Substitutions in a nanobody against ribonuclease VapC

The target, ribonuclease VapC from a Gemmatimonadota bacterium: MPAPLFVDTSAWVALVHARDQRHDRARRTWSALTRARREVVTTSFILAECHGLLARRLGVEAGVVFLDAFATARDRRIVWVDEDVTNAAVDRWLRRYRDRILSLTDAVSFEVMQREGLQDAFAFDEDFERVGFTVV

The starting nanobody: QVQLQESGGGLVQAGGSLRLSCAASGSLFSGSRMGWYRQAPGKEREFVAGINRRGRASYADSVKGRFTISRDNDTVYLQMNSLKPEDTAVYYCAAYDIDLDDFVILEVYWGQGTQVTVSS

Backbone model:
């Protein structure tokens, strides 16, 4: 079985929002992942971002339906971010990389990926490659 | 392509009840939500109620306690009790459909609307 794939906010939004400029590319990538039955990992912070973005762009129920879909989807894992992961993300990523603006959500993503030994990210954010992950 | 068909609208006296229904022409995904919006003359369309397949419902504050949404597969119902003249509007069925297993496109489907008129 292939290793789990970490999925970022930018990829989720590109997938579900047909008018996103990256939509077609995201769908091709997702079709390949579905055929391989690759486990998908994301975080509670990413889900919160996705909910907000989809609600603002597509209406209040669009954010909720995205969250409801996770309750029924196969091969999806949510890492529920706690204080320990958050503090480590701040120290390891935000306090150390002062030459750029990283979001806390990105820092938490990097920390989760490092802790779980995940190499592959589905993202349209260049910071994933910059810090050493492979972007699919 | 999914089509939504509403029924059950009409004219009713204040304090009365109506039951709206809406059926989808095809199958929605397991994670889908169905619901109701309404639009009164000169106003923007507003959320009324929504529900997923597992029965998790949400309501606008203005209808809580008076309206009940329910769902059986790909048919959604709105029981409207204690109706007030301010509930007068065209009621639109909506379905938000997404498949995170195979295809990840959020589709939004709308019905043509059904008139509800509450006379004082």
């Amino acid at each position: 079985m292939p290793a789990p794939l970490f999925v970022d906010t930018s990829a989720w939004v590109a997938l579900v929002h047909a008018r996103d400029q990256r939509h077609d590319r995201a769908r091709r990538t997702w079709s390949a992942l579905t055929r391989a039955r690759r486990e998908v990992v994301t975080t509670s912070f990413i889900l919160a971002e996705c909910h907000g973005l989809l609600a603002r762009r597509l209406g209040v129920e669009a954010g909720v339906v995205f969250l409801d879909a996770f309750a029924t989807a196969r091969d999806r894992r949510i890492v529920w971010v706690d204080e320990d992961v958050t503090n480590a993300a701040v120290d390891r990523w935000l306090r150390r990389y002062r030459d750029r603006i990283l979001s806390l959500t990105d820092a938490v993503s990097f920390e989760v990926m490092q802790r779980e030994g995940l190499q592959d990210a589905f993202a349209f954010d260049e910071d994933f490659e910059r810090v050493g992950f492979t972007v699919v | 392509q999914v089509q939504l068909q509403e029924s059950g609208g009409g004219l009713v006296q204040a304090g009365g009840s109506l039951r709206l229904s809406c059926a989808a022409s095809g199958s929605l995904f397991s994670g889908s939500r169905m619901g109701w919006y309404r639009q009164a003359p000169g106003k923007e369309r507003e959320f009324v109620a929504g529900i997923n397949r597992r029965g998790r419902a949400s309501y606008a504050d203005s209808v809580k306690g008076r309206f009940t949404i329910s769902r059986d597969n790909d048919t959604v119902y709105l029981q409207m009790n204690s109706l007030k003249p301010e509930d007068t509007a065209v009621y639109y069925c909506a379905a938000y459909d997404i498949d995170l297993d195979d295809f990840v496109i959020l589709e939004v489907y709308w019905g043509q609307g059904t008139q509800v008129t509450v006379s004082s």

The site was largely helical. It combined hydrophobic target residues, including Leu15, Val16, Val65, Ala69 and Phe70, with acidic Glu61 and Asp68 and basic Arg74 and Arg76. The binder laid its third complementarity-determining loop (CDR3) across the hydrophobic surface, while CDR1 and CDR2 reached the acidic residues.

Numbering is sequential along each chain, not by an antibody scheme, and all substitutions are in the binder. Every structure and binding effect described here was computed rather than measured. Each variant was built from, and compared with, the incumbent, the best design up to that point.

1. The substitution p.Ile98Trp enlarged a CDR3 residue that rested against target Val16. The variant was predicted to engage the target less tightly than the incumbent. It could not be placed reliably, so contacts offered no explanation, though the indole may have been too bulky.

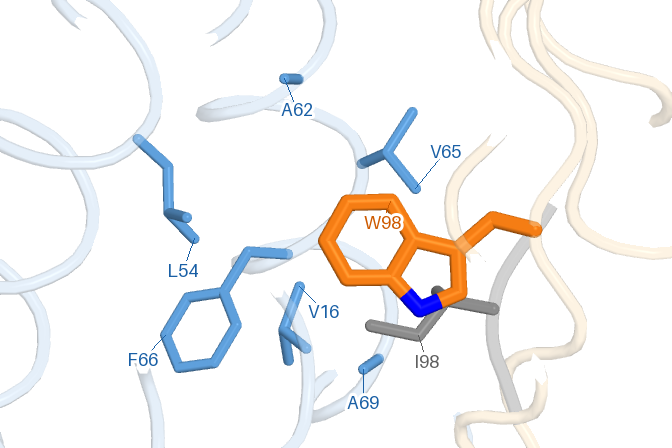
Substitution p.Ile98Trp near target Val16, Val65 and Phe66, with the old side chain gray, the new one orange and target residues blue. These views use one predicted model apiece and draw its polar contacts as dashes; the text counts only contacts that most of the models share.

2. In CDR3, p.Leu106Thr replaced a leucine that touched target Ala62 and Val65 and hydrogen-bonded to Val16, backbone to backbone. By prediction, it probably impaired binding. No dependable model emerged, but a shorter, more polar side chain would plausibly cover that hydrophobic patch poorly.

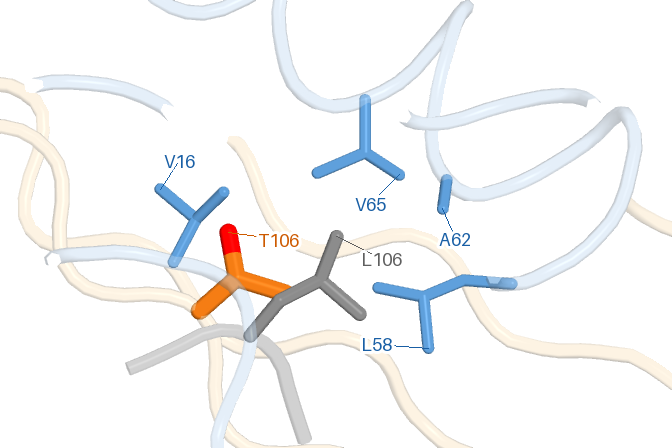
Substitution p.Leu106Thr beside target Val16, Ala62 and Val65.

3. With p.Phe103Asp, an acid replaced a CDR3 ring that only grazed target Arg27 and Trp30. The variant was predicted to be affinity-enhancing and became the incumbent. Asp103 lay against Arg27 and formed a salt bridge with it. Binder Leu100, Asp102 and Ile105 gained contacts, although Asp101 lost its salt bridge to target Arg74. A small polar residue probably suited this spot better than a poorly buried ring.

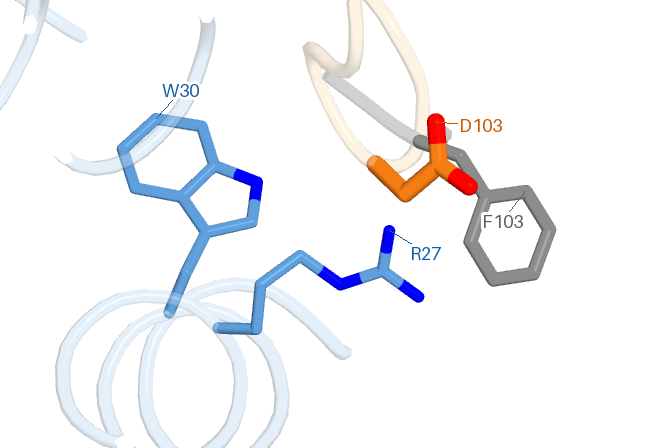
Substitution p.Phe103Asp with target Arg27 and Trp30.

4. This variant combined p.Gly50Arg, p.Asp101Ser and p.Asp103Gly. Gly50 in CDR2 had brushed target Glu61, Asp101 had touched Ala73 and bonded to the Arg74 backbone, and Asp103 had paired with Arg27. With all three in place, predicted affinity fell sharply. The binding geometry was uncertain, and no single substitution could be blamed.

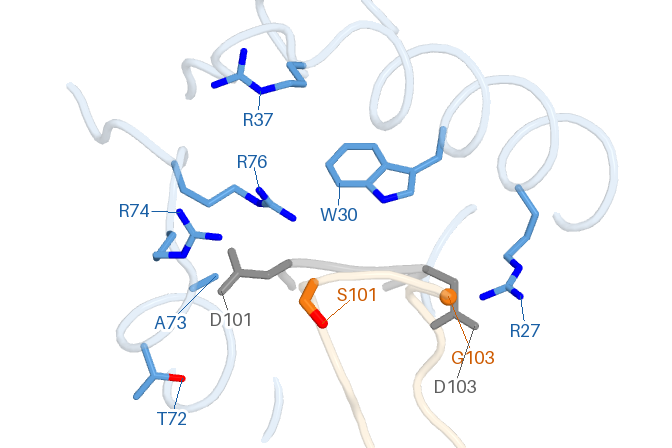
Substitutions p.Asp101Ser and p.Asp103Gly near target Arg27, Ala73 and Arg74.

5. The substitution p.Asp101Arg reversed the charge of the CDR3 residue lying against target Ala73 and Arg74. This binder was expected to hold the target less tightly than the incumbent. Arg101 only skimmed the surface and lost the hydrogen bond to the Arg74 backbone, perhaps repelled by the target's nearby arginines.

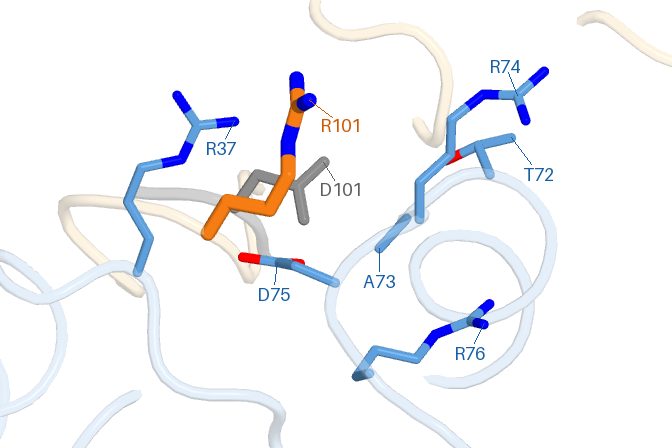
Substitution p.Asp101Arg among target Arg37, Arg74 and Arg76.

6. On its own, p.Gly50Asp added an acid where glycine had scarcely reached target Glu61. It probably impaired binding severely, according to the prediction, and yielded no trustworthy pose. Repulsion from Glu61 was possible, but lack of room would also fit the earlier variant carrying arginine here.

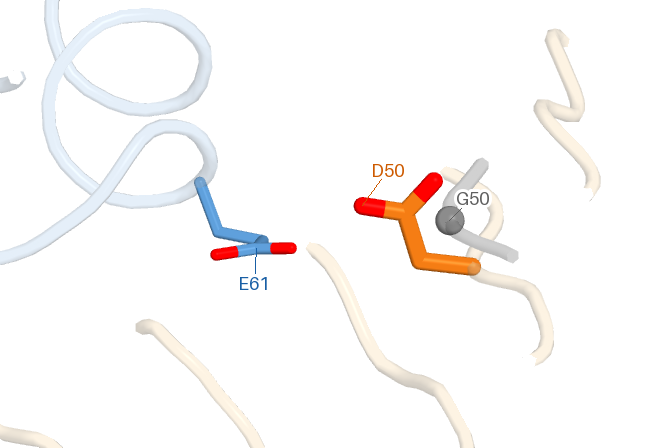
Substitution p.Gly50Asp beside target Glu61.

7. Next, p.Ser32Asp in CDR1 accompanied p.Leu106Ser. Ser32 had grazed target Val65, while Leu106 had contacted Ala62 and the Val16 backbone. The pair was computed to be strongly affinity-lowering, with no reliable placement. Losing leucine's hydrophobic surface would echo variant 2, although the added charge may also have mattered.

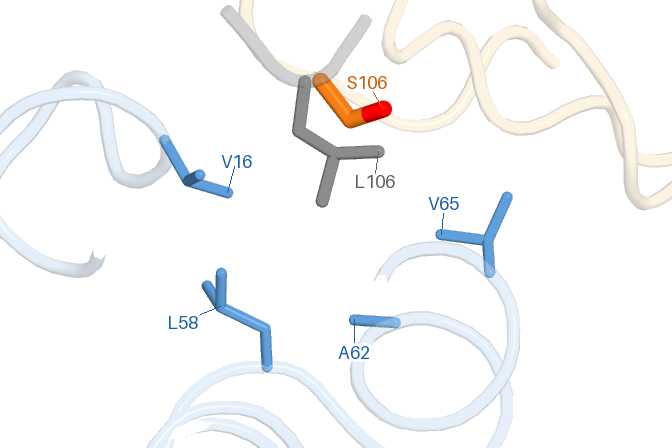
Substitution p.Leu106Ser, laid onto the earlier design's pose, near target Val16 and Ala62.

8. The substitutions p.Ile98Leu and p.Leu100Ile exchanged isomers in CDR3. Ile98 had touched target Val16 and Val65, and Leu100 had covered Ala69, Phe70 and Ala73. Predicted affinity rose, and both were carried forward. Leu98 now met target Val65, Phe66 and Ala69, while Ile100 extended its packing to Trp12, Phe66 and Arg76. The altered branching apparently fitted the hydrophobic surface more closely, though neither change was tested alone.

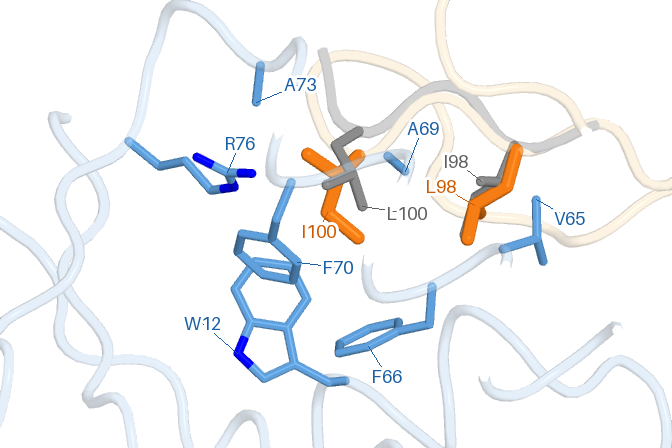
Substitutions p.Ile98Leu and p.Leu100Ile with target Trp12, Phe66, Ala69 and Phe70.

9. This variant joined p.Gly31Ile in CDR1 to p.Arg54Gly in CDR2, both at positions with only glancing contact around target Asp68. It was predicted to bind far less tightly than the incumbent. Neither new residue kept a steady contact, and binder Ser30 lost its hydrogen bond to target Thr72. The original residues may have helped shape their loops.

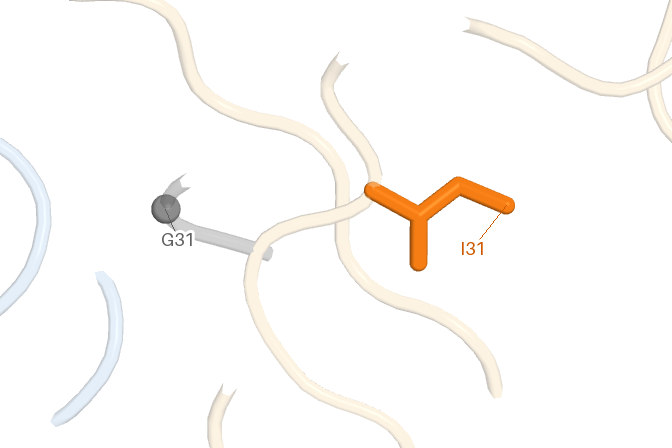
Substitution p.Gly31Ile, with the old binder laid onto the new pose and no target residue near enough to draw.

10. Here p.Ser32His, p.Tyr96Asn and p.Leu106Tyr came together. Ser32 had skimmed target Val65, Tyr96 had lain across Glu61, Ala62 and Val65, and Leu106 had met Val16 and Ala62. The set probably weakened binding greatly, as modelled. No firm pose emerged, but removing one ring and adding another nearby could have disrupted packing around target Ala62.

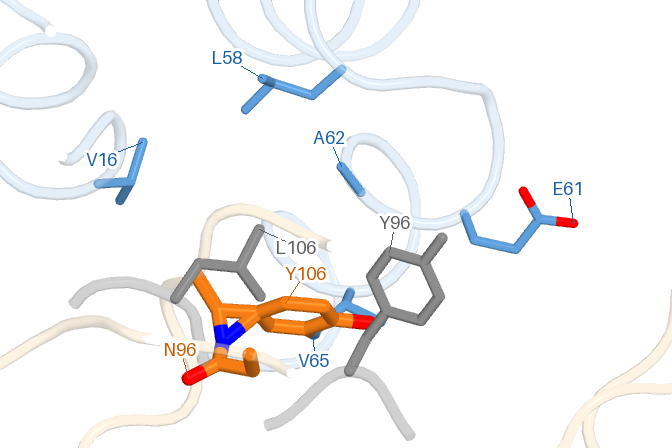
Substitutions p.Tyr96Asn and p.Leu106Tyr near target Val16, Glu61, Ala62 and Val65.

11. The next set was p.Arg33Leu, p.Asp102Tyr and p.Ile105Thr. Arg33 in CDR1 had formed salt bridges with target Glu61 and Asp68, the Asp102 backbone had bonded to Trp30, and Ile105 had touched His23. The variant was predicted to be affinity-enhancing and became the incumbent. Leu33 rested on target Glu61 and Val65, Tyr102 kept the backbone bond, and Thr105 hydrogen-bonded to His23. Binder framework residue Tyr37 also bonded to Glu61. These gains may have offset the lost salt bridges, but the credit could not be divided.

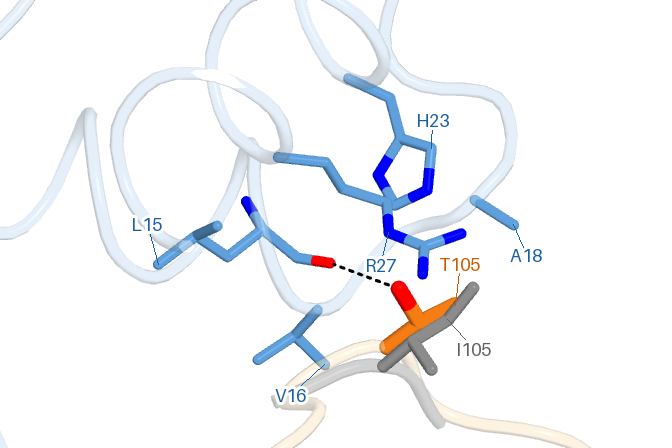
Substitution p.Ile105Thr beside target Ala18, His23 and Arg27.

12. With p.Ile100Met, a flexible chain replaced the isoleucine nestled among target Trp12, Phe66 and Phe70. Predicted affinity roughly held, and the incumbent stayed. Met100 kept those aromatic contacts but stopped packing against target Ala73 and Arg76, while binder Asp101 regained its salt bridge to Arg74. The pocket seemed to accept more than one hydrophobic shape.

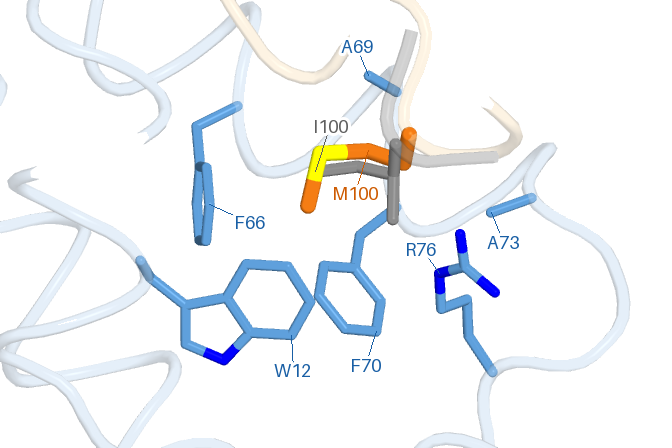
Substitution p.Ile100Met among target Trp12, Phe66 and Phe70.

13. The substitution p.Asp103Asn neutralized the partner of target Arg27. This binder was expected to engage about as tightly as the incumbent, which was retained. Asn103 hardly touched Arg27, suggesting that the salt bridge was dispensable and that variant 3 owed more to replacing phenylalanine with something small and polar.

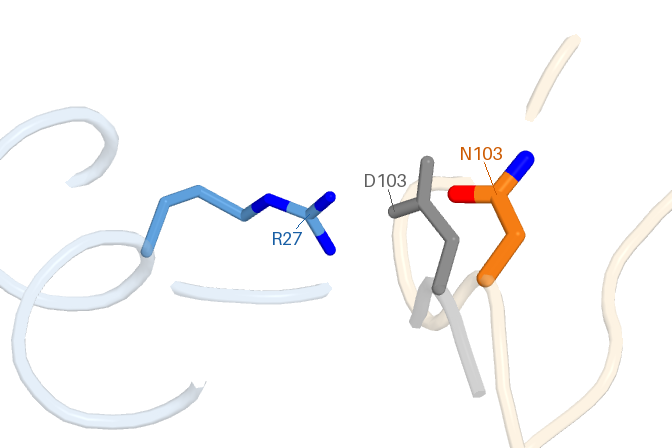
Substitution p.Asp103Asn beside target Arg27.

14. Within CDR3, p.Tyr96Leu, p.Asp101Tyr and p.Thr105Phe were combined. Tyr96 had covered target Glu61, Ala62 and Val65, Asp101 had bonded to Arg74 and Arg76, and Thr105 to His23. The prediction pointed to a large loss of binding. Without a credible pose the cause stayed open, though two new rings may have crowded polar sites.

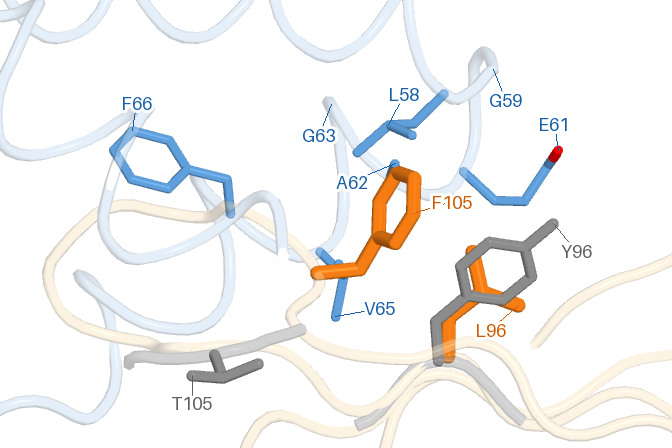
Substitutions p.Tyr96Leu and p.Thr105Phe, laid onto the earlier design's pose, with target Glu61, Ala62 and Val65.

15. This variant carried p.Asn52Thr, p.Val104Ile and p.Thr105Ile. Asn52 in CDR2 had hydrogen-bonded to target Asp68, Val104 had touched Trp12, Leu15 and Trp30, and Thr105 had bonded to His23. It was computed to be strongly affinity-lowering. Ile104 kept valine's partners, but Thr52 had no stable contact, Ile105 packed without bonding, and binder Tyr102 lost its bond to target Trp30. The missing hydrogen bonds were a plausible cause.

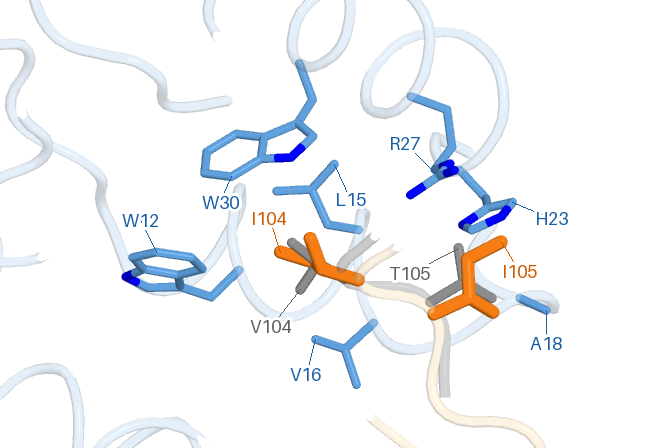
Substitutions p.Val104Ile and p.Thr105Ile near target Leu15, His23 and Trp30.

16. The pair p.Ser30Gly and p.Val104Tyr altered a serine then in light contact with target Thr72 and the valine against Trp12, Leu15 and Trp30. With both introduced, predicted affinity fell. Tyr104 added a hydrogen bond to target Arg76, but binder Ile100 lost contact with Trp12 and Phe66. The larger ring may have displaced that isoleucine.

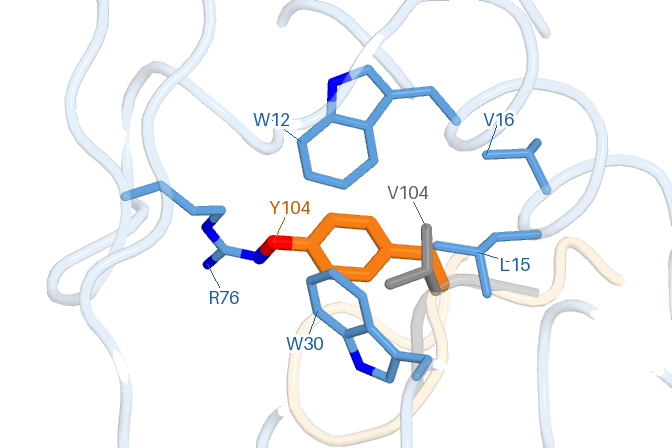
Substitution p.Val104Tyr with target Trp12, Trp30 and Arg76.

17. The substitution p.Val104Pro replaced the same valine, beside target Trp12, Leu15 and Trp30. This binder was predicted to engage more tightly than the incumbent and replaced it. Pro104 kept only Leu15 and Trp30, while binder Asp101 gained a bond to the backbone of target Asp75 despite their like charges. Contacts alone did not clearly explain the gain; proline may have steadied the loop.

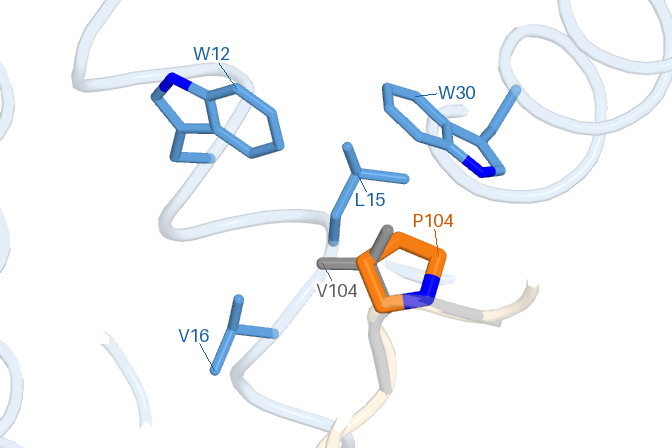
Substitution p.Val104Pro near target Trp12, Leu15 and Trp30.

Variant 17 was the best overall, with a confidently modelled interface and far better predicted binding than the start. It carried p.Arg33Leu, p.Ile98Leu, p.Leu100Ile, p.Asp102Tyr, p.Phe103Asp, p.Val104Pro and p.Ile105Thr.

Its sequence: QVQLQESGGGLVQAGGSLRLSCAASGSLFSGSLMGWYRQAPGKEREFVAGINRRGRASYADSVKGRFTISRDNDTVYLQMNSLKPEDTAVYYCAAYDLDIDYDPTLEVYWGQGTQVTVSS

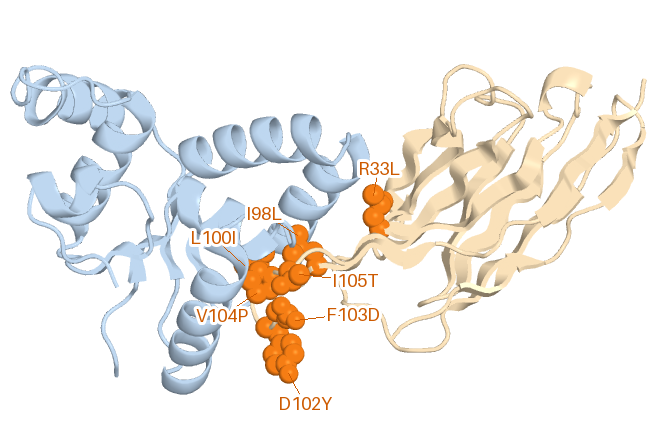
The final complex, with the target pale blue, the binder pale orange and side chains that differ from the start as orange spheres.

The predictions favored an interface carried by CDR3, with medium-sized aliphatic side chains against the target's hydrophobic helices: leucine at binder positions 98 and 106, and isoleucine or methionine at 100. Around these, they favored proline at 104, aspartate at 101 and a small polar residue at 103. Evidence from combined substitutions, and thus less certain, supported leucine at 33, tyrosine at 96, and the hydrogen bonds from binder Asn52 and Thr105 to target Asp68 and His23.

They disfavored large rings at binder positions 98 and probably 104, small polar residues at 106, arginine at 101 and charged replacements for Gly50. Close fit and well-placed hydrogen bonds appeared to matter more to predicted affinity than salt bridges did.